Q: The target is a DinB-like domain-containing protein from a Candidatus Bathyarchaeota archaeon: MDSDIAVLKRLTEHAFSRLERTCDGITETEANWKPIEEANNVLWILNHLGRITNYSLPRIIKGNPKYIPEGWPEEYEKQGYSLKKALADIQTGKETVLEGLGNLESASLAEIIPLWGGPKRRDFGLFSYILEIAIHRGQIAALRGNIKRRRERDTSFLT

The starting design is a 64-residue minibinder: SDEDEFADLLFEFFSRNITFIEKARLLLRLEELEERIGKDIYGQIGSFEGMTREEIRRTVERAQ

Here is the predicted structure of the unmutated complex.
């Protein structure tokens, strides 16, 4: 049985791998599509994941709720980054998160750290935000599935 | 079957008496099973909270 840190690293690697496969071949046109005007699209989800991976998870790993990567904006999601930029930032965040997890001591997983809504255990924060990657991947997959089904009726849809 | 195992583990995932690390181990297995099943169930994981084992099993069977 792997250590607790090894389990979290494996879960994280798997979540990123599935996300990467789910996004394979996606275009700007597809990423910008909204099922209705009020809906979040793939591009919104990817900007959100850029924040999760570069801000939220590093904050939990460091135990510093105010951490911001040097030279990065305070309000990442308000920048409205392109598909290419958001995907690149997610890759930067993947590298940062995996390195940070690898440097954690197992005993630190039980440490109480500052989080939203008050102090919580680091393992709670890590689990919760790694799970967010997996959930948002599923949301992207659902949107792309809808595009695929529309193309069954109109092969040129969003080409 | 992989679908039966998936449903059983998903039911256990929402159990009150497991730690977050145990949930992480279950999540790894759930993701492996979903890939073998070939259905896109995982994006709906929150909707399974509070379901009985049989309700989960039926939902997994109907998923596309």
């Amino acid at each position: 049985m792997d250590s607790d840190i090894a389990v979290l690293k494996r879960l994280t690697e798997h979540a990123f791998s599935r996300l990467e496969r789910t996004c394979d071949g996606i275009t700007e046109t597809e990423a910008n599509w909204k099922p209705i005007e009020e809906a979040n699209n793939v591009l919104w989800i990817l900007n959100h994941l850029g924040r999760i991976t570069n801000y939220s998870l590093p904050r939990i790993i460091k135990g510093n709720p105010k951490y911001i990567p040097e030279g990065w904006p305070e309000e990442y999601e308000k920048q409205g980054y392109s598909l290419k930029k958001a995907l690149a930032d997610i890759q930067t965040g993947k590298e940062t998160v995996l390195e940070g997890l690898g440097n954690l001591e197992s005993a630190s997983l039980a440490e109480i750290i500052p989080l939203w809504g008050g102090p919580k255990r680091r393992d709670f924060g890590l689990f919760s935000y790694i799970l967010e990657i997996a959930i948002h991947r599923g949301q992207i997959a659902a949107l792309r599935g809808n595009i695929k089904r529309r193309r069954e009726r109109d092969t040129s849809f969003l080409t | 079957s992989d679908e039966d195992e998936f449903a059983d583990l998903l039911f256990e995932f929402f159990s009150r008496n497991i730690t977050f690390i145990e949930k992480a181990r279950l999540l790894l297995r759930l993701e492996e099973l979903e890939e073998r099943i070939g259905k896109d169930i995982y994006g709906q994981i929150g909707s399974f909270e509070g379901m009985t084992r049989e309700e989960i099993r039926r939902t997994v069977e109907r998923a596309q």

Where do they meet?

A: The binder's second helix lies across target helices bearing hydrophobic L8, L11, F127 and L131, bordered by D4, H14, R18 and R21. A binder loop reaches toward target A134 and R137. All structures and binding outcomes here are computed, not measured.

Q: The first trial is R25Y. Binder R25 touches target M1 and V7, hydrogen-bonds to D2's backbone and forms a salt bridge with D4. What happens?

A: Predicted affinity decreases, and the binder cannot be placed reliably. Tyrosine lacks the charge to pair with target D4, which probably matters.

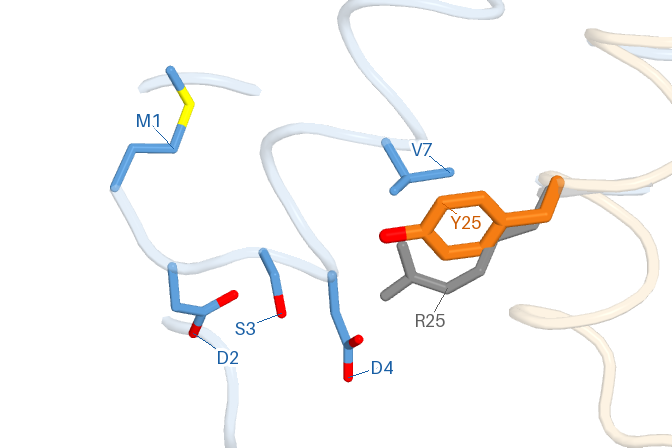
R25Y near target M1, D2, D4 and V7, with the old side chain gray, the new one orange and target residues blue. These views use one predicted model apiece and draw its polar contacts as dashes; the description keeps to bonds found in a majority of the models.

Q: And K23R, where the binder's lysine rests against target F127?

A: Predicted affinity holds about steady. Arginine keeps that contact, plausibly because it is also long and positive.

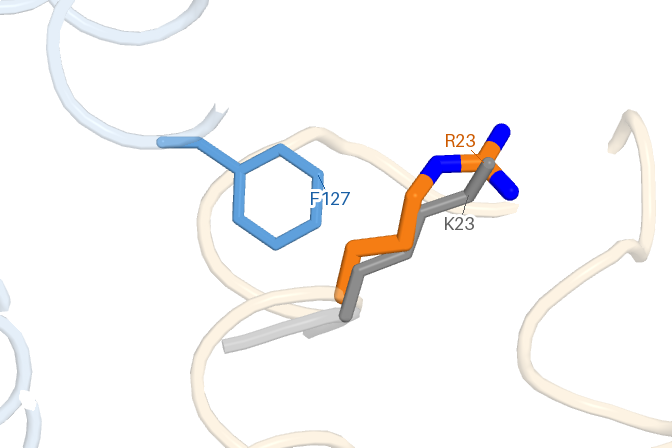
K23R beside target F127.

Q: Binder I21 sits against target D4 and L8. What does I21F do?

A: It brings a large decrease in predicted affinity, with no dependable pose. The rigid ring may not fit.

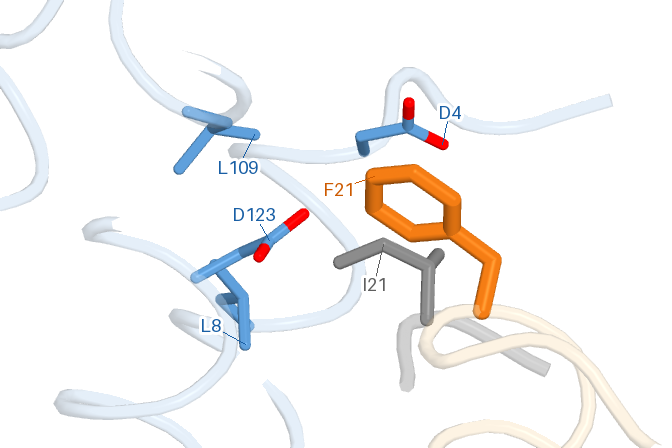
I21F near target D4 and L8.

Q: What about I21A, at the same spot?

A: Predicted affinity decreases, and the placement is uncertain. Alanine is probably too short to preserve isoleucine's contacts.

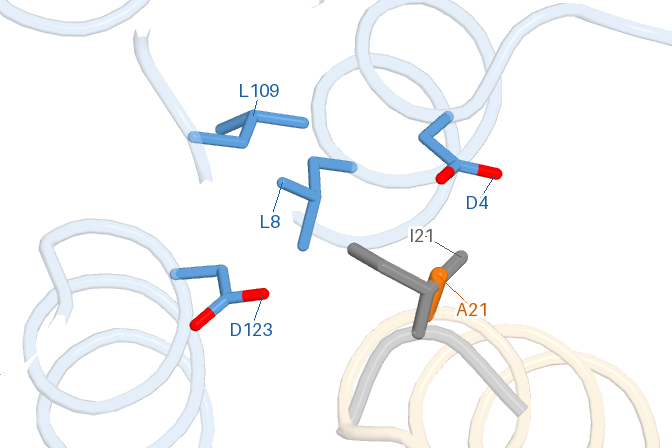
I21A near target D4 and L8.

Q: Binder A24 touches target F127. How does A24Y fare?

A: Predicted affinity decreases sharply, and no clear binding arrangement emerges. The helix likely lies too close to the target to admit a ring.

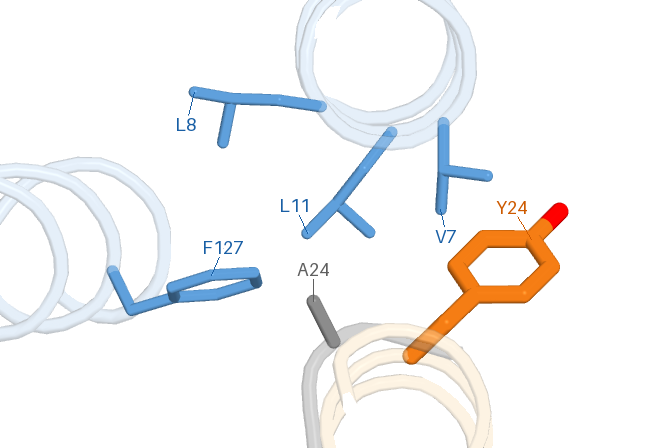
A24Y among target V7, L8, L11 and F127.

Q: What about K23E, replacing the binder lysine against target F127?

A: There is a steep decrease in predicted affinity, without a trustworthy pose. Since arginine is tolerated, positive charge or a long side chain may be needed beside that aromatic ring.

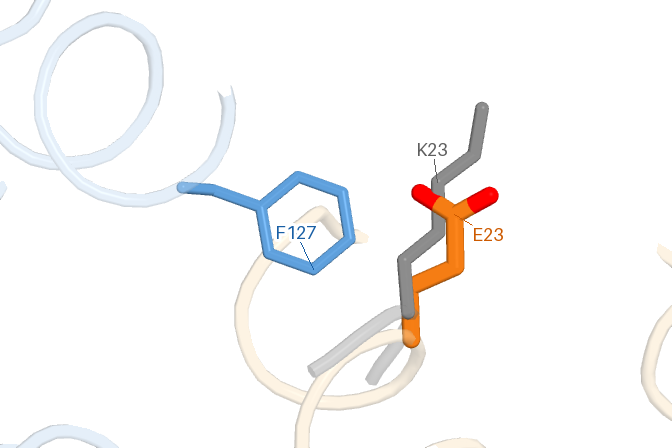
K23E beside target F127.

Q: Binder E31 hydrogen-bonds to target H14 and touches R18. What follows from E31Q?

A: Predicted affinity increases, making this the current lead. Q31 touches H14 without the hydrogen bond. Binder I21 gains target D123 and binder D40 pairs with target R18, while binder L27 and I45 lose target L131 and I135, respectively. These mixed changes don't explain the gain.

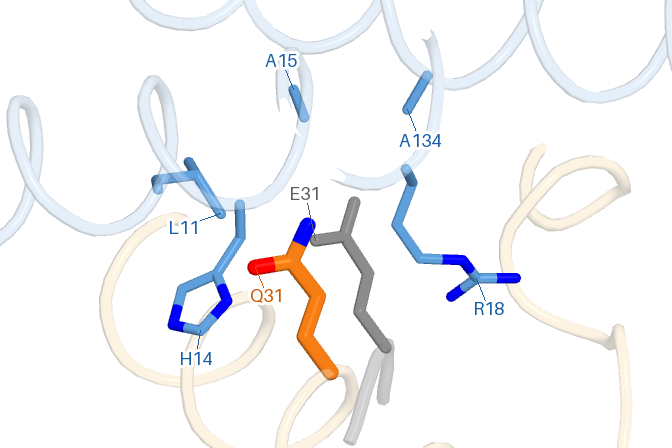
E31Q near target H14, A15 and R18.

Q: On that background, R25V replaces the arginine that meets target M1, D2, D4 and V7. The result?

A: Predicted affinity decreases greatly, leaving the pose in doubt. Valine's side chain can supply neither the salt bridge nor the hydrogen bond, a likely cause.

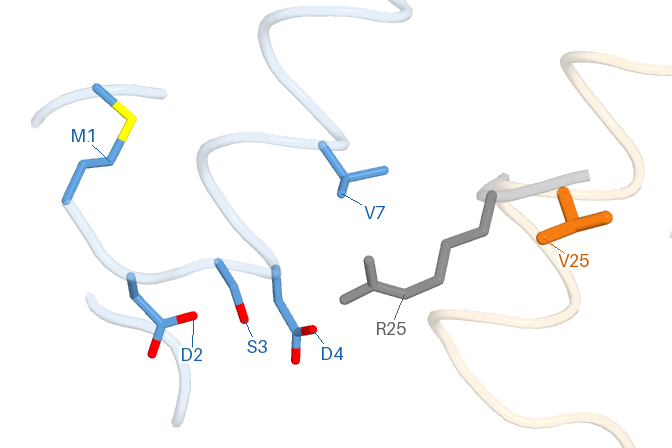
R25V near target M1, D2, D4 and V7.

Q: In the binder's loop, Y42 leans on target A134. What does Y42L do?

A: Predicted affinity increases greatly, and the swap joins E31Q in the current lead. L42 only grazes target I135. Binder L27 regains target L131, and binder Q31 trades target H14 for A15 and R18, though the new contacts of binder I21 and D40 disappear. Removing the bulky ring may let the helix settle better.

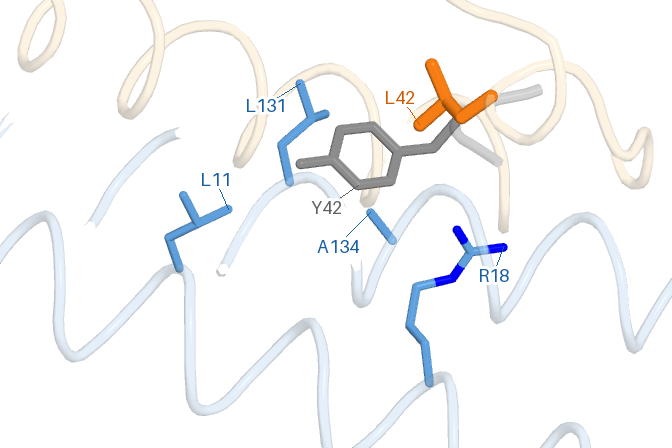
Y42L near target L11, R18, L131 and A134.

Q: What does R25Y do in this lead, where the arginine engages target D2, D4 and V7?

A: The decrease in predicted affinity is large, and the pose is unreliable. Arginine's charge and reach seem important here too.

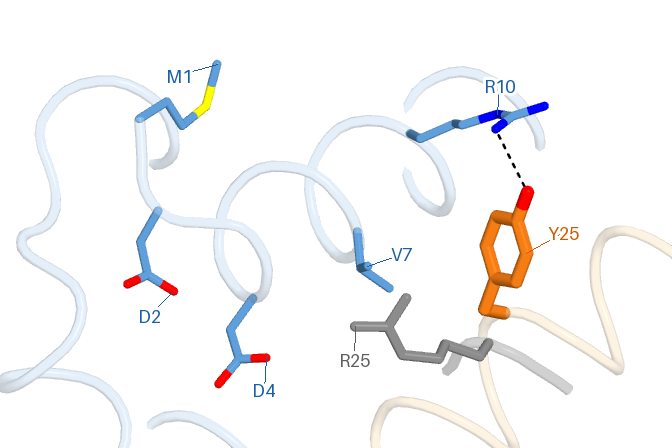
R25Y near target D2, D4 and V7.

Q: And I21F here, with the isoleucine still against target D4 and L8?

A: Predicted affinity again decreases sharply, with no credible placement. Together with the alanine result, this suggests a space suited to a medium-sized side chain.

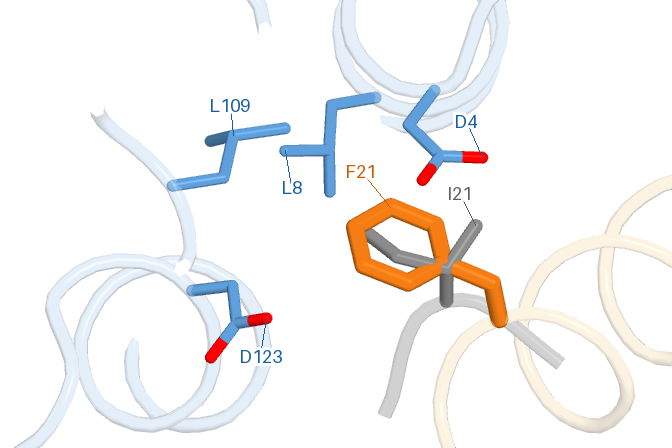
I21F beside target D4, L8, L109 and D123.

Q: Binder A24 still meets target F127. What about A24F?

A: A large decrease in predicted affinity follows, and the pose is unresolved. Phenylalanine lacks tyrosine's hydroxyl, so their shared bulk is the likely problem.

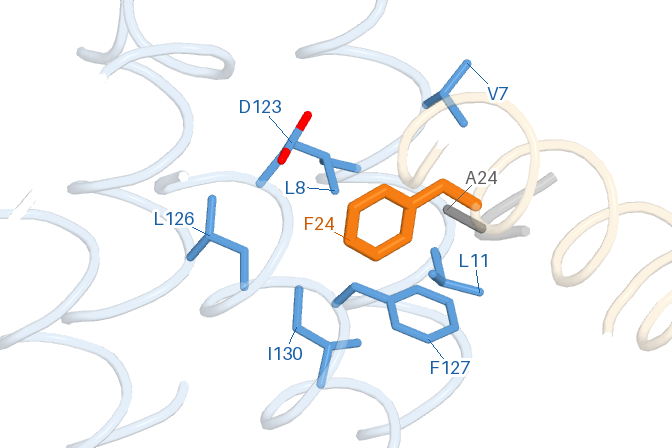
A24F among target L8, L11 and F127.

Q: Binder F20 lies against target D123, F124 and F127. How does F20L compare?

A: Predicted affinity decreases. Leucine touches the same residues, but binder R25 loses its salt bridge to target D4, and contacts shift around target H14 and A15. The cause is unclear from these changes.

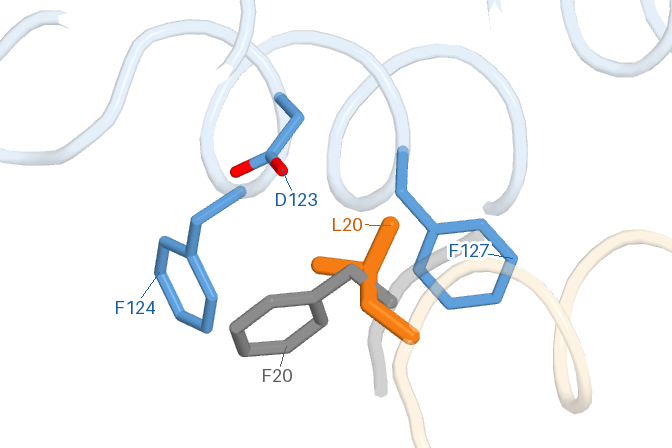
F20L against target D123, F124 and F127.

Q: Binder D40 forms a salt bridge with target R137 and touches A141. What happens with D40F?

A: Predicted affinity decreases. The binder shifts, with F40 meeting target Q139, A142 and L143, while binder F20 loses target D123 and F124. The ring's new contacts apparently fail to offset the disruption.

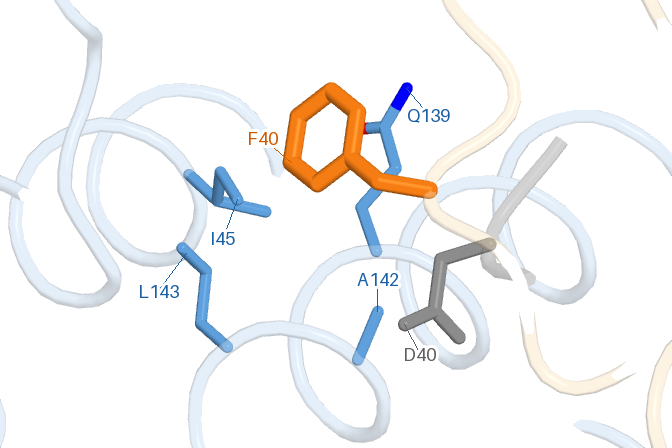
D40F near target Q139, A142 and L143, with the old binder laid onto the new pose.

Q: And D40N, replacing that same aspartate?

A: This time predicted affinity increases, and the current lead now carries E31Q, Y42L and D40N. Asparagine gives up the salt bridge but nestles against target G138 and hydrogen-bonds to its backbone, while binder I45 loses target L131. A small amide, able to donate a hydrogen bond, probably suits this exposed backbone.

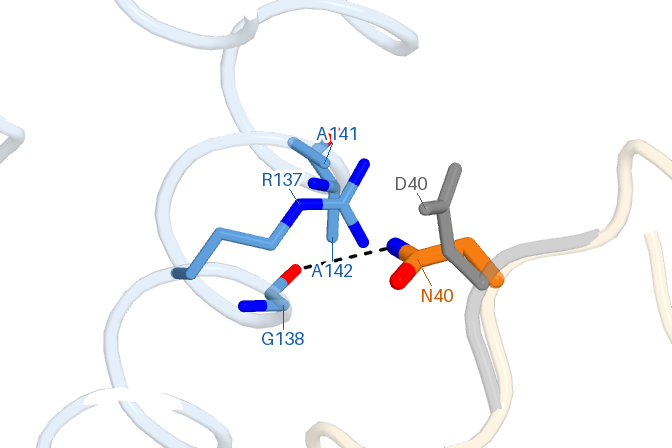
D40N near target R137, G138 and A141.

Q: Binder E35 hydrogen-bonds to target H14 and pairs with R21. What does E35R do?

A: Predicted affinity decreases steeply. R35 finds no lasting partner, and neighboring binder Q31 and E32 lose contacts. Repulsion from target R18 and R21 is a likely reason.

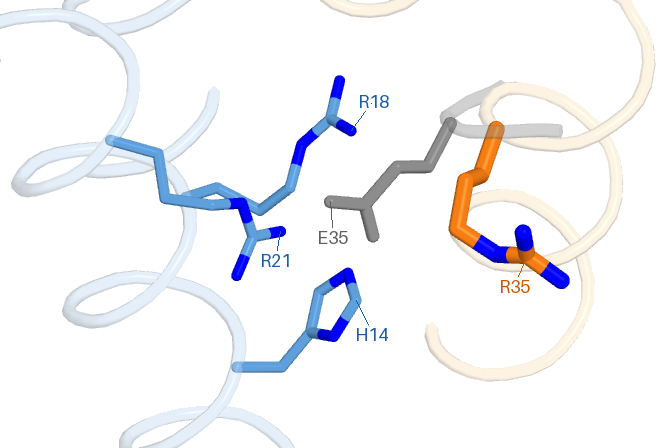
E35R near target H14, R18 and R21.

Q: Binder G43 just brushes target I135, G138 and Q139. What about G43R?

A: Predicted affinity is essentially unchanged, so the current lead stands. Arginine reaches target G138, Q139 and A142, but binder Q31 and E32 lose contacts around target H14 and A15. The gains and losses may cancel.

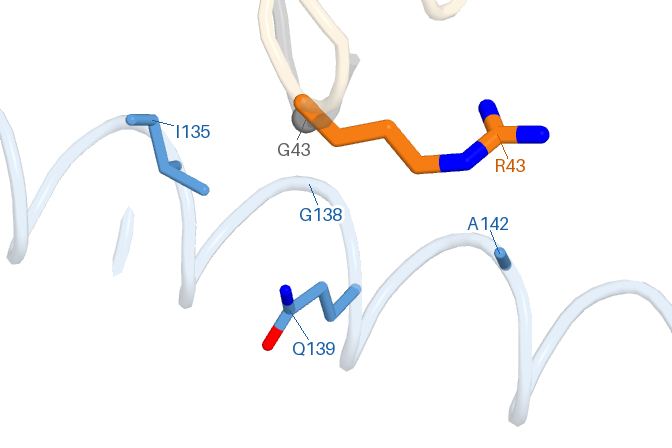
G43R near target G138, Q139 and A142.

Q: How does N40R fare, replacing the asparagine bonded to target G138's backbone?

A: Predicted affinity shows a large decrease. R40 makes no consistent contact, binder L27 loses target L131, and binder Q31 moves from target A15 and R18 to H14. A long positive side chain probably suits this arginine-rich area poorly.

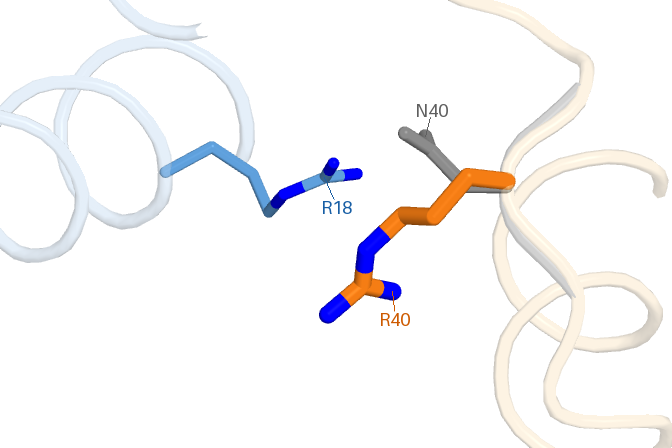
N40R near target R18, with the old binder laid onto the new pose.

Q: And F20V, where the binder's ring meets target D123, F124 and F127?

A: Predicted affinity stays about level, and the swap is not kept. Valine touches all three. Binder N40 gains a hydrogen bond to target R137, while binder R25 loses its salt bridge and binder E35 its hydrogen bond. Leucine, tried on an earlier lead, also loses that salt bridge yet lowers predicted affinity, so neither the bridge nor size alone explains this position.

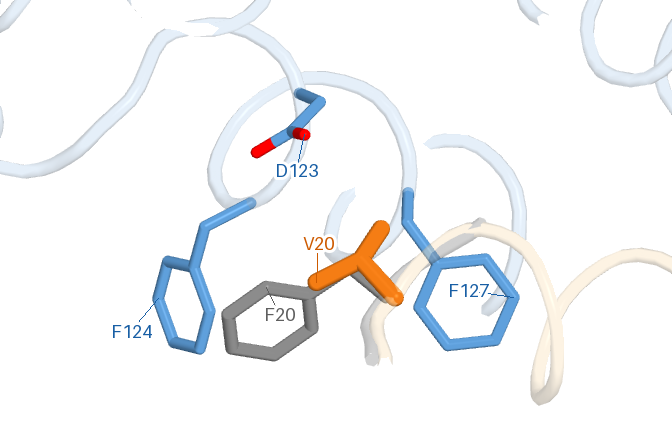
F20V against target D123, F124 and F127.

Q: Which design comes out best overall?

A: The one with E31Q, Y42L and D40N, which has a confidently modelled interface and a large increase in predicted affinity over the start: SDEDEFADLLFEFFSRNITFIEKARLLLRLQELEERIGKNILGQIGSFEGMTREEIRRTVERAQ

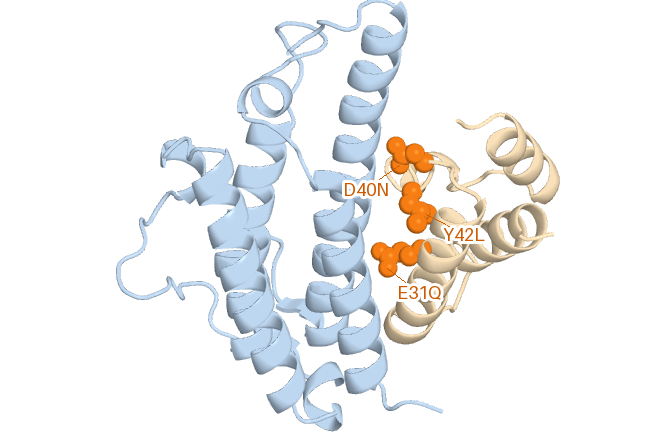
The final complex, with the target pale blue, the binder pale orange and the changed side chains as orange spheres.

Q: What does this target want from a binder?

A: The predictions favor a closely fitted helix over target L8, L11, F127 and L131. On the binder, that means isoleucine at 21, a small alanine at 24 and lysine or arginine at 23, with F13, L27 and L28 adding hydrophobic contacts. Position 20 accepts phenylalanine or valine, though leucine fares less well.

At the edges, they favor binder R25 for target D2 and D4, binder E35 for target H14 and R21, and neutral glutamine at binder position 31. In the binder's loop, they prefer asparagine at 40, against target G138, and leucine over tyrosine at 42.

They disfavor aromatic rings at binder positions 21, 24 and 40, alanine at 21, glutamate at 23, replacing R25 with tyrosine or valine, and arginine at 35 or 40, near the target's own arginines.